The target is a BrnT family toxin from Hyphomicrobiales.

Target sequence: MRSPRFTWDPAKNRLNLAKHGIAFEDVVSMFDGPRAERQDDRFDYGEIRNVAIGLANGHETTVIYTVNDDGQIRIISAWRSIEG

Starting nanobody, numbered sequentially rather than by an antibody scheme: QVQLQESGGGLVQAGGSLRLSCAASERIERLFAIGWFRQGPGKEREFAAAISFILDRTYYADSVKGRFTISRDNDKNTVYLQMNSLKPDDTAVYYCAAADLGSGYSPLEEEGYGYWGQGTQVTVSS

The predicted pose of the binder on its target:
Amino acid sequence: MRSPRFTWDPAKNRLNLAKHGIAFEDVVSMFDGPRAERQDDRFDYGEIRNVAIGLANGHETTVIYTVNDDGQIRIISAWRSIEG
Amino acid sequence: QVQLQESGGGLVQAGGSLRLSCAASERIERLFAIGWFRQGPGKEREFAAAISFILDRTYYADSVKGRFTISRDNDKNTVYLQMNSLKPDDTAVYYCAAADLGSGYSPLEEEGYGYWGQGTQVTVSS
Repeated sequence: MRSPRFTWDPAKNRLNLAKHGIAFEDVVSMFDGPRAERQDDRFDYGEIRNVAIGLANGHETTVIYTVNDDGQIRIISAWRSIEG
Repeated sequence: QVQLQESGGGLVQAGGSLRLSCAASERIERLFAIGWFRQGPGKEREFAAAISFILDRTYYADSVKGRFTISRDNDKNTVYLQMNSLKPDDTAVYYCAAADLGSGYSPLEEEGYGYWGQGTQVTVSS
């Protein structure tokens, strides 16, 4: 069975939708287009955390994610870069 | 571990201005964000403004947009909150807080801030 390209915690997805109006399903397309990416120089997080800034459904969106051992993108949180 | 110290609070007349400072014990550019939260009399603590160093973005609550400006001075490890056109409803204890990326919360979310200052009182008289 092939692993999906994206994964996430369903509870975090629900909270993110309630708090930010963004479901993680709606940000996956950002990874197929142009985006700015950042990685912080963390002291010791136990995993590498990444930031992407790009367009999701026509809105500039920030996504926090990591890449697991299988190469899957695990989405942690997402919010519009400009809210209001 | 980050230690934060706020300063610059005080009493000001409505329509006036104050600048708050948040001095950090380490290089702020290594943090995900520094944010300002405020708690008015009888109210829940609420987000006011934040700057994310990794995202190079600023964020403002709707109630302060256009009146407050957050900025930084990396050489001094300090974040500033310039508060203009102050209203009595801005009366609160103002806290600065710091977040790292490991939290996974947005800069608007109090839950991602693990290090907090002790607060500085701002009182706006009519």

All structures and effects on binding described here come from computation, not from experiment.

Problem: What happens on changing the binder's phenylalanine 32 to tyrosine?

Solution: The mutation is predicted to impair binding, so the starting nanobody remains the working design. Phe32, in CDR1, packs against the target's Trp79, whereas the tyrosine variant has no reliable bound model. The added hydroxyl may be hard to accommodate in a nonpolar contact.

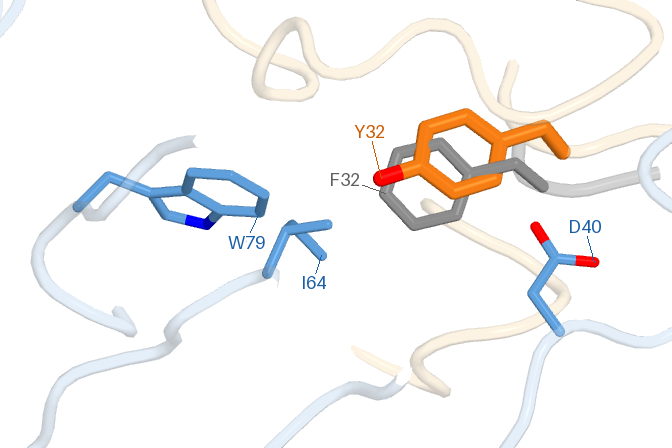
Phenylalanine 32 to tyrosine with target Asp40, Ile64 and Trp79; in close-ups, old side chains are gray, new ones orange and target residues blue. The close-ups each come from a single predicted structure, whose polar contacts are dashed; the discussion ignores those that don't recur across predictions.

Problem: How does the binder fare with phenylalanine 32 to asparagine, isoleucine 54 to valine, tyrosine 105 to leucine and serine 106 to threonine?

Solution: Predicted binding is reduced, and the set is dropped. Originally, Phe32 and CDR3's Ser106 rest on target Trp79, which Tyr105 grazes, while CDR2's Ile54 lies against target Arg38 and Asp40. The variant cannot be placed with confidence. Smaller side chains at 32 and 54 may leave gaps, but no single mutation can be blamed.

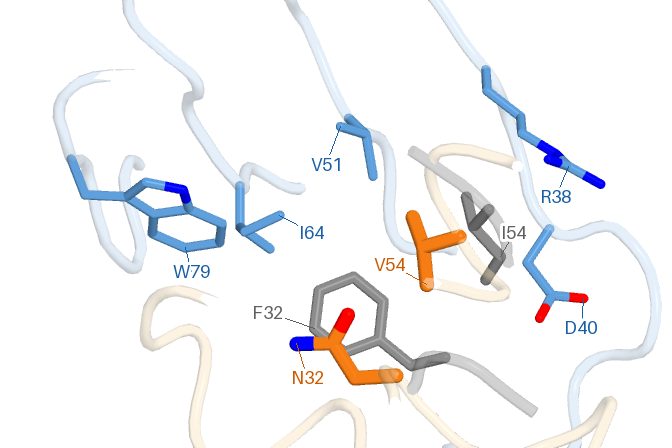
Isoleucine 54 to valine and phenylalanine 32 to asparagine, with target Arg38, Val51 and Trp79.

Problem: What follows from isoleucine 54 to serine, glycine 102 to threonine, glycine 104 to threonine and glutamate 109 to aspartate?

Solution: These are predicted to impair binding and are not kept. The backbones of binder Gly102 and Gly104 hydrogen-bond to target Arg49 and Ser77, and binder Glu109 forms a salt bridge with target Lys19. The variant's placement is uncertain. Branched threonines could restrict CDR3, aspartate has less reach, and serine gives up Ile54's nonpolar bulk.

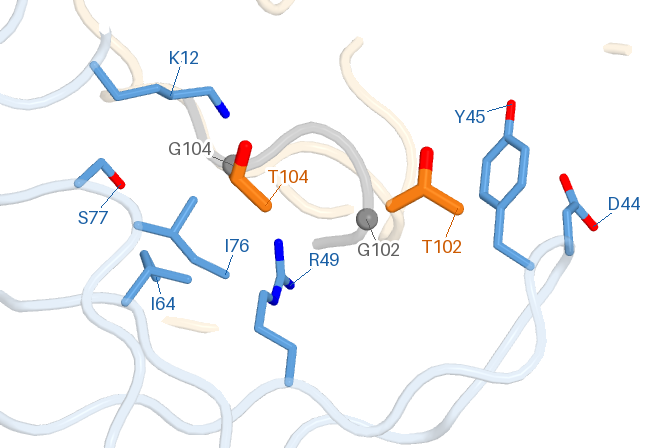
Glycines 102 and 104 to threonine, with target Tyr45, Arg49 and Ser77.

Problem: What is the effect of isoleucine 54 to arginine, leucine 55 to isoleucine, leucine 101 to isoleucine and serine 106 to threonine?

Solution: Predicted binding is reduced, so the working design stands. Binder Leu55 sits on target Val51, Ile53, Thr62 and Trp79, and binder Leu101 on Asp40, Arg49 and Val51. No dependable complex emerges for the variant. Arginine at 54 could be repelled by target Arg38, though this step does not test it alone.

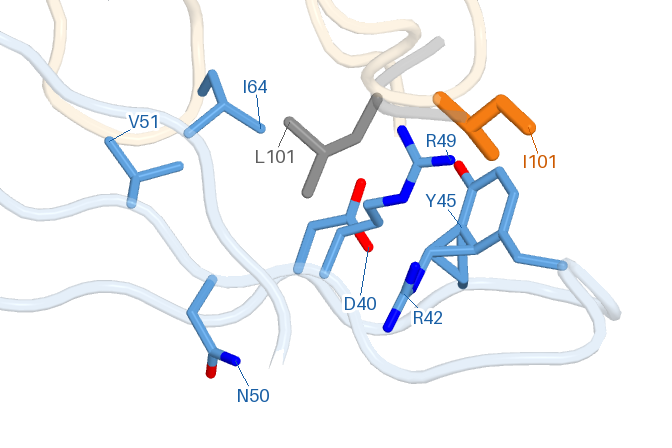
Leucine 101 to isoleucine, overlaid on the earlier pose, with target Asp40, Arg49 and Val51.

Problem: How does the design respond to aspartate 100 to arginine and proline 107 to aspartate?

Solution: The pair is predicted to impair binding and is discarded. In CDR3, Asp100 lies against target Tyr45 and Pro107 against target Trp79; the new contacts cannot be modelled reliably. Reversing one charge and replacing a rigid, nonpolar proline with an acid could each unsettle the loop.

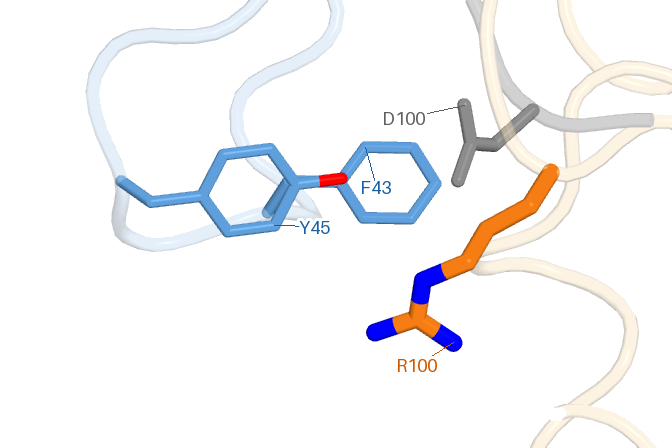
Aspartate 100 to arginine, with target Phe43 and Tyr45.

Problem: What comes of leucine 101 to lysine with serine 103 to glutamate?

Solution: Predicted binding is reduced, and neither is retained. Binder Leu101 packs on target Asp40, Arg49 and Val51, while binder Ser103 only brushes Arg49. The new charges look complementary to Asp40 and Arg49, yet no convincing complex results. Burying them may cost more than pairing them repays.

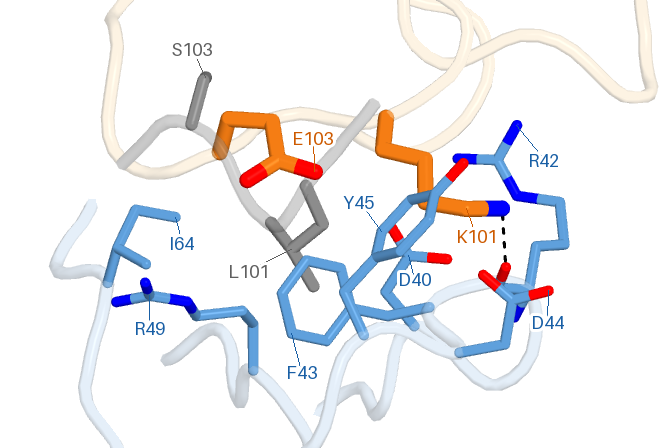
Leucine 101 to lysine and serine 103 to glutamate, with target Asp40, Tyr45 and Arg49.

Problem: What do phenylalanine 32 to valine and leucine 55 to arginine do?

Solution: They are predicted to impair binding and are left behind. Both original residues touch target Trp79, and Leu55 also covers target Val51 and Ile53. With the variant's position unresolved, one can only infer that a lost ring, a charge on this hydrophobic strand surface, or both are unfavorable.

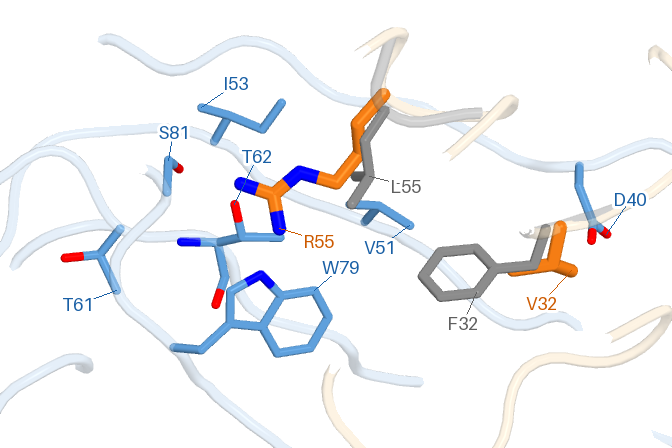
Leucine 55 to arginine and phenylalanine 32 to valine, overlaid on the earlier pose, with target Val51, Ile53 and Trp79.

Problem: What happens when phenylalanine 32 to tyrosine is combined with serine 106 to threonine?

Solution: Predicted binding is reduced, leaving the working design as it is. Both positions originally contact target Trp79, and the variant yields no trustworthy arrangement. Tyrosine is already unfavorable alone, so this shows only that threonine does not rescue it.

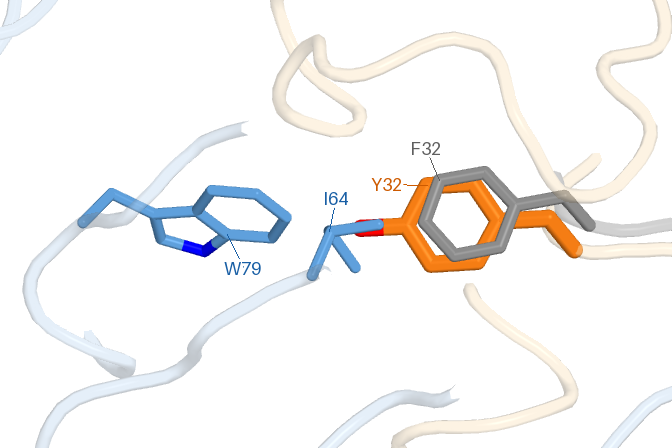
Phenylalanine 32 to tyrosine, with target Ile64 and Trp79.

Problem: What is the effect of serine 106 to tryptophan?

Solution: This mutation is predicted to impair binding and is rejected. The small serine fits against target Trp79, but the tryptophan variant has no well-defined bound position. Its double ring may be too wide for the space.

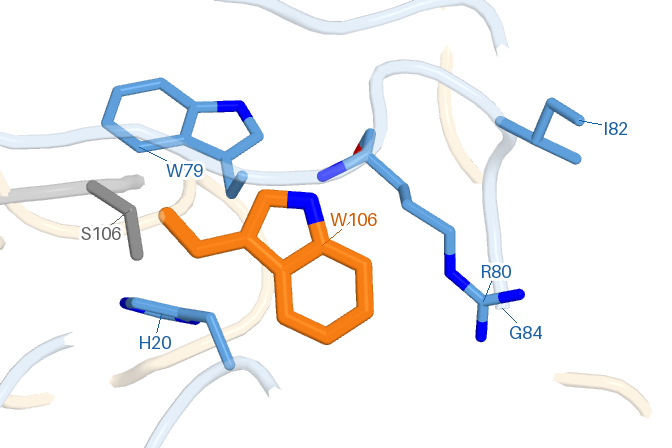
Serine 106 to tryptophan, with target His20, Trp79 and Gly84.

Problem: What is the effect of serine 106 to histidine?

Solution: Predicted binding is greatly improved, and this becomes the working design. His106 keeps the contact with target Trp79, adds packing on target Glu83 and hydrogen-bonds to that residue's backbone. A compact polar ring seems able to do both jobs.

The binder also shifts. Its Glu26 gains a salt bridge with target Arg42, its Tyr59 meets target Gly84, and its Arg57 trades a salt bridge with target Glu60 for the backbone of Ser81. Binder Leu55 and Pro107 lose contact with target Thr62 and Trp79, respectively.

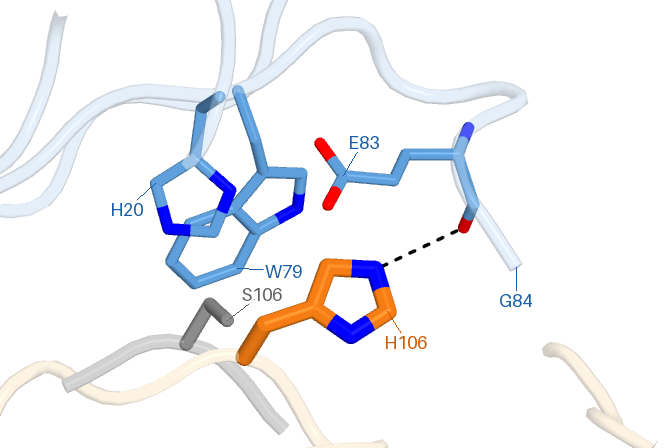
Serine 106 to histidine, with target His20, Trp79, Glu83 and Gly84.

Problem: How does the binder fare with alanine 33 to serine, aspartate 100 to serine, leucine 101 to isoleucine and tyrosine 105 to phenylalanine?

Solution: The set is predicted to improve binding, and all four join the working design. Binder Asp100 only skims target Asp40 and Tyr45, whereas Ser100 hydrogen-bonds to target Asp44; removing an acid beside this acidic loop plausibly helps. Binder Ile101 keeps target Asp40 and Val51 but releases Arg49 and Asn50. Position 105 stays marginal, and 33 has no steady contact either way. Binder Gly102 gains a backbone hydrogen bond to target Asp40, and Leu55 regains target Thr62. The credit belongs to the group.

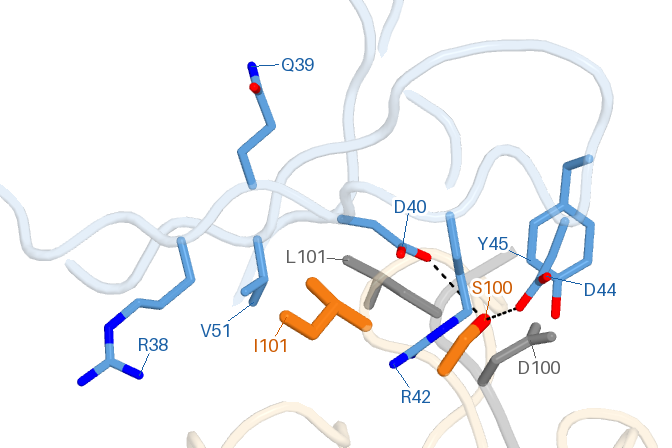
Leucine 101 to isoleucine and aspartate 100 to serine, with target Asp40, Asp44 and Val51.

Problem: What follows from phenylalanine 32 to leucine?

Solution: Predicted binding is reduced, so phenylalanine stays. Leu32 loses the packing on target Trp79 and finds no steady replacement. Contacts rearrange elsewhere, with binder Ser100 losing its bond to target Asp44. Taken with the tyrosine result, this suggests that the site prefers a ring without a polar tip.

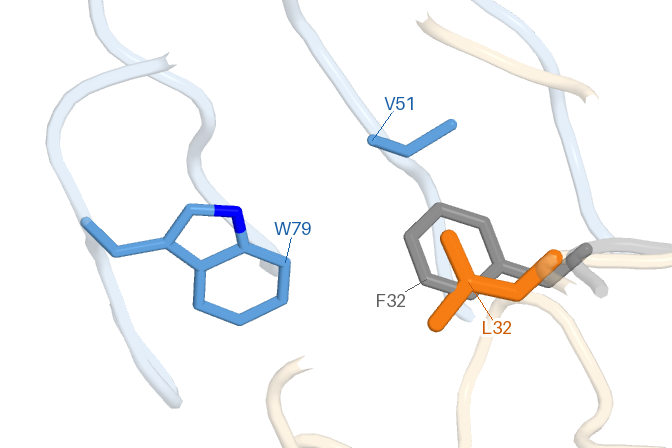
Phenylalanine 32 to leucine, with target Val51 and Trp79.

Problem: What comes of glycine 102 to leucine, histidine 106 to arginine, glycine 112 to glutamine and tyrosine 115 to asparagine?

Solution: They are predicted to impair binding severely, and none is kept. In the working design, Gly102's backbone bonds to target Asp40 and Arg49, His106 engages target Trp79 and Glu83, Gly112 grazes target Tyr45, and Tyr115 hydrogen-bonds to target Asp44. The variant cannot be positioned reliably. Crowding at the glycines or lost hydrogen bonds could be responsible.

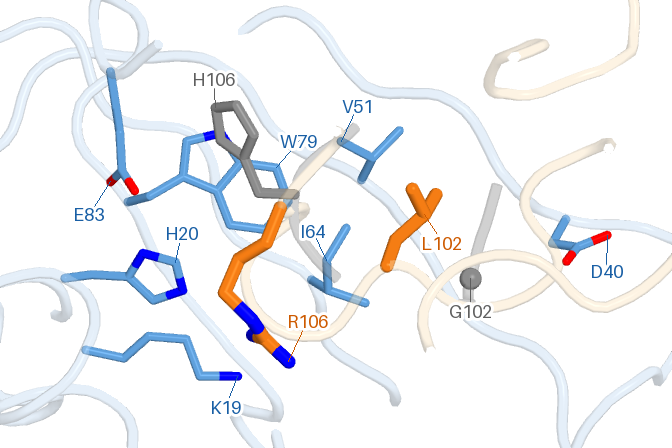
Glycine 102 to leucine and histidine 106 to arginine, overlaid on the earlier pose, with target Asp40, Trp79 and Glu83.

Problem: What do leucine 31 to tryptophan, leucine 55 to lysine, arginine 57 to glycine and serine 100 to tryptophan do?

Solution: Predicted binding is sharply reduced, and the set is dropped. Binder Leu55 covers target Ile53 and Thr62, while binder Arg57 hydrogen-bonds to the backbone of target Ser81, Ile82 and Gly84. No credible complex remains. Lysine brings charge to a nonpolar contact, glycine removes the bonding side chain, and the tryptophans add bulk where Leu31 skims target Arg42 and Ser100 meets target Asp44. Their separate effects are unknown.

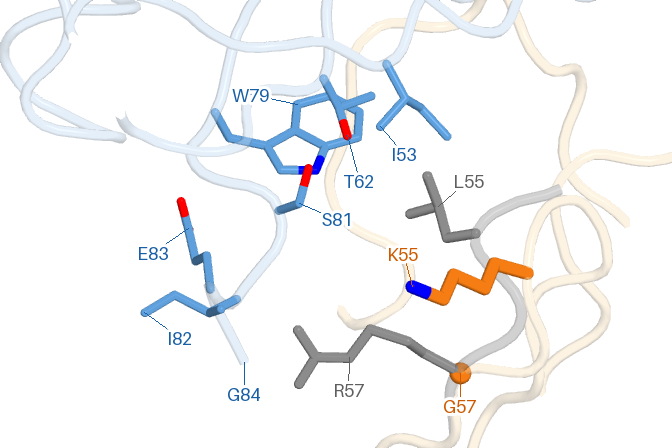
Leucine 55 to lysine and arginine 57 to glycine, overlaid on the earlier pose, with target Ile53, Thr62 and Ser81 to Gly84.

Problem: How does the design respond to leucine 31 to phenylalanine and alanine 99 to leucine?

Solution: The pair is predicted to improve binding greatly and enters the working design. Phe31 packs against target Arg42, which Leu31 hardly reaches; aromatic faces suit arginine's flat, charged end. Position 99 has no steady target contact before or after, but could shape CDR3, so Phe31 cannot take sole credit.

Nearby, binder Glu29 gains a backbone hydrogen bond to target Arg38, and binder Arg30 a salt bridge with target Asp41, despite approaching the like-charged Arg42. Binder Leu55 and Ser100 lose their links to target Thr62 and Asp44, respectively.

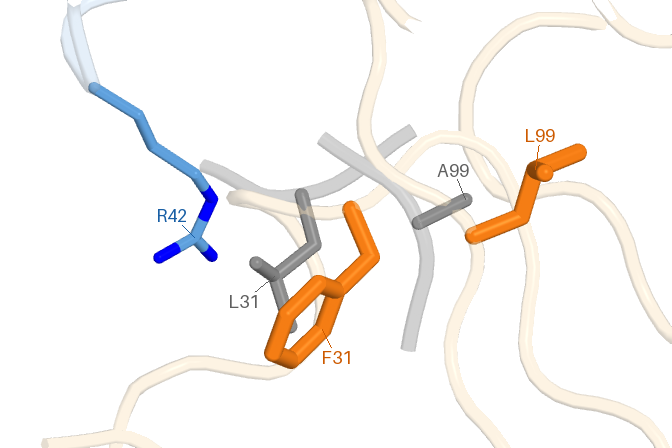
Leucine 31 to phenylalanine and alanine 99 to leucine, with target Arg42.

Problem: What happens with glycine 104 to proline?

Solution: Predicted binding is reduced, so glycine stays. Pro104 keeps the backbone hydrogen bond to target Ser77 and adds packing on target Tyr45, while binder Ser100 regains target Asp44. These contacts do not explain the decline; proline may strain the loop.

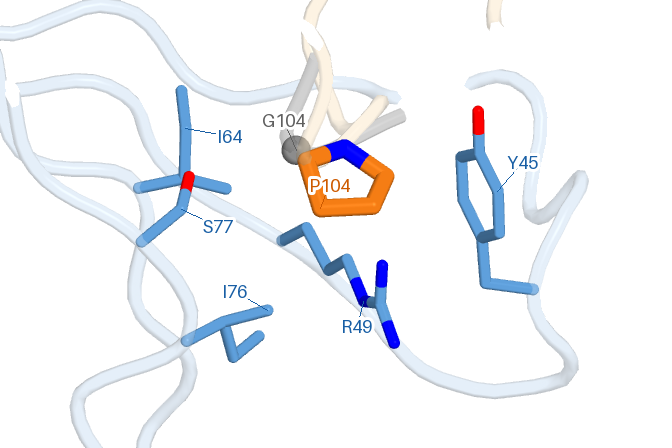
Glycine 104 to proline, with target Tyr45, Arg49 and Ser77.

Problem: What is the effect of isoleucine 54 to threonine?

Solution: It is predicted to impair binding severely and is rejected. Ile54 packs on target Arg38 and Val51, whereas Thr54 offers only a hydrogen bond to Arg38. Binder Phe32 also loses target Thr62, and binder Arg57 the backbone of target Glu83. Nonpolar bulk here appears worth more than a polar bond.

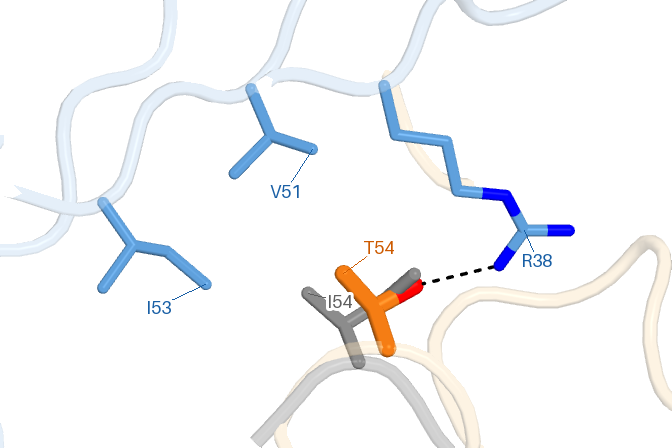
Isoleucine 54 to threonine, with target Arg38, Val51 and Ile53.

Problem: What follows from tyrosine 59 to asparagine with leucine 108 to threonine?

Solution: Predicted binding is greatly reduced, and neither is adopted. Both original side chains pack on target Gly84; Asn59 scarcely reaches it and Thr108 makes no steady contact. Binder Arg57 lets go of target Ser81 and Ile82 and pairs with Glu60 instead. The larger residues may together hold the target's terminal loop in place.

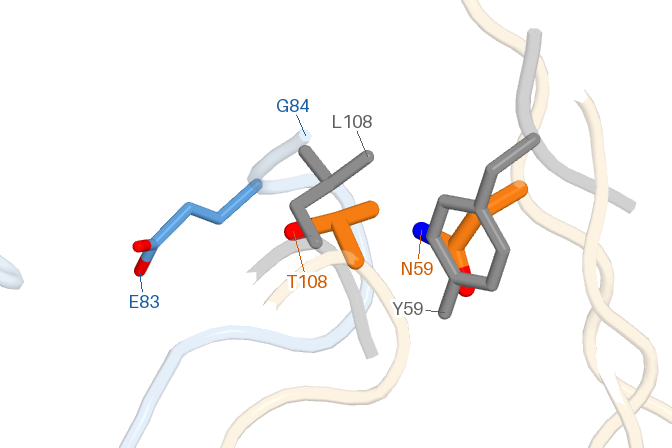
Tyrosine 59 to asparagine and leucine 108 to threonine, with target Glu83 and Gly84.

Problem: What does histidine 106 to arginine do by itself?

Solution: The mutation is predicted to impair binding, so histidine stays. Arg106 retains target Trp79 and the backbone bond to Glu83, and exchanges packing on Glu83 for His20 and Gly84. However, binder Arg57 loses its hydrogen bonds to the backbone of target Ser81, Ile82 and Glu83. The longer side chain may disturb that neighboring network.

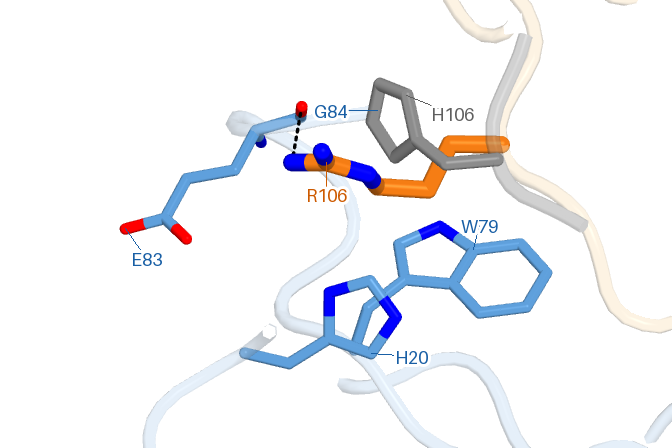
Histidine 106 to arginine, with target His20, Trp79, Glu83 and Gly84.

The best design overall carries Phe31, Ser33, Leu99, Ser100, Ile101, Phe105 and His106. Its predicted binding is greatly improved over the start, and its interface is modelled with confidence.

Final sequence: QVQLQESGGGLVQAGGSLRLSCAASERIERFFSIGWFRQGPGKEREFAAAISFILDRTYYADSVKGRFTISRDNDKNTVYLQMNSLKPDDTAVYYCAALSIGSGFHPLEEEGYGYWGQGTQVTVSS

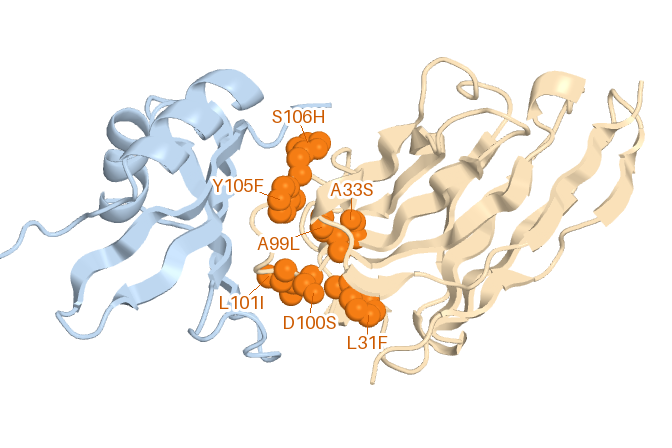
The final complex, with the target pale blue, the binder pale orange and side chains that differ from the start as orange spheres.

The predictions favor a binder that covers the target's strands with nonpolar side chains: phenylalanine at 32 against Trp79 and Thr62, isoleucine at 54 against Arg38 and Val51, leucine at 55 against Ile53, and an aliphatic residue at 101 against Val51. At the target's terminal loop, they favor histidine at 106, arginine at 57 bonding to the backbone, and large residues at 59 and 108 against Gly84.

Around target Asp40 to Tyr45, the preferred design has an aromatic ring at 31 and a small neutral residue at 100, although both arrive with other mutations. It keeps glycines at 102 and 104 for close backbone bonding, and salt bridges from binder Glu26, Arg30 and Glu109 to target Arg42, Asp41 and Lys19.

The predictions argue against tyrosine or leucine at 32, threonine at 54, proline at 104, and tryptophan or arginine at 106. Less certainly, since these appear only in combinations, they disfavor charges at 55 and 101 and smaller residues at 57, 59 and 108.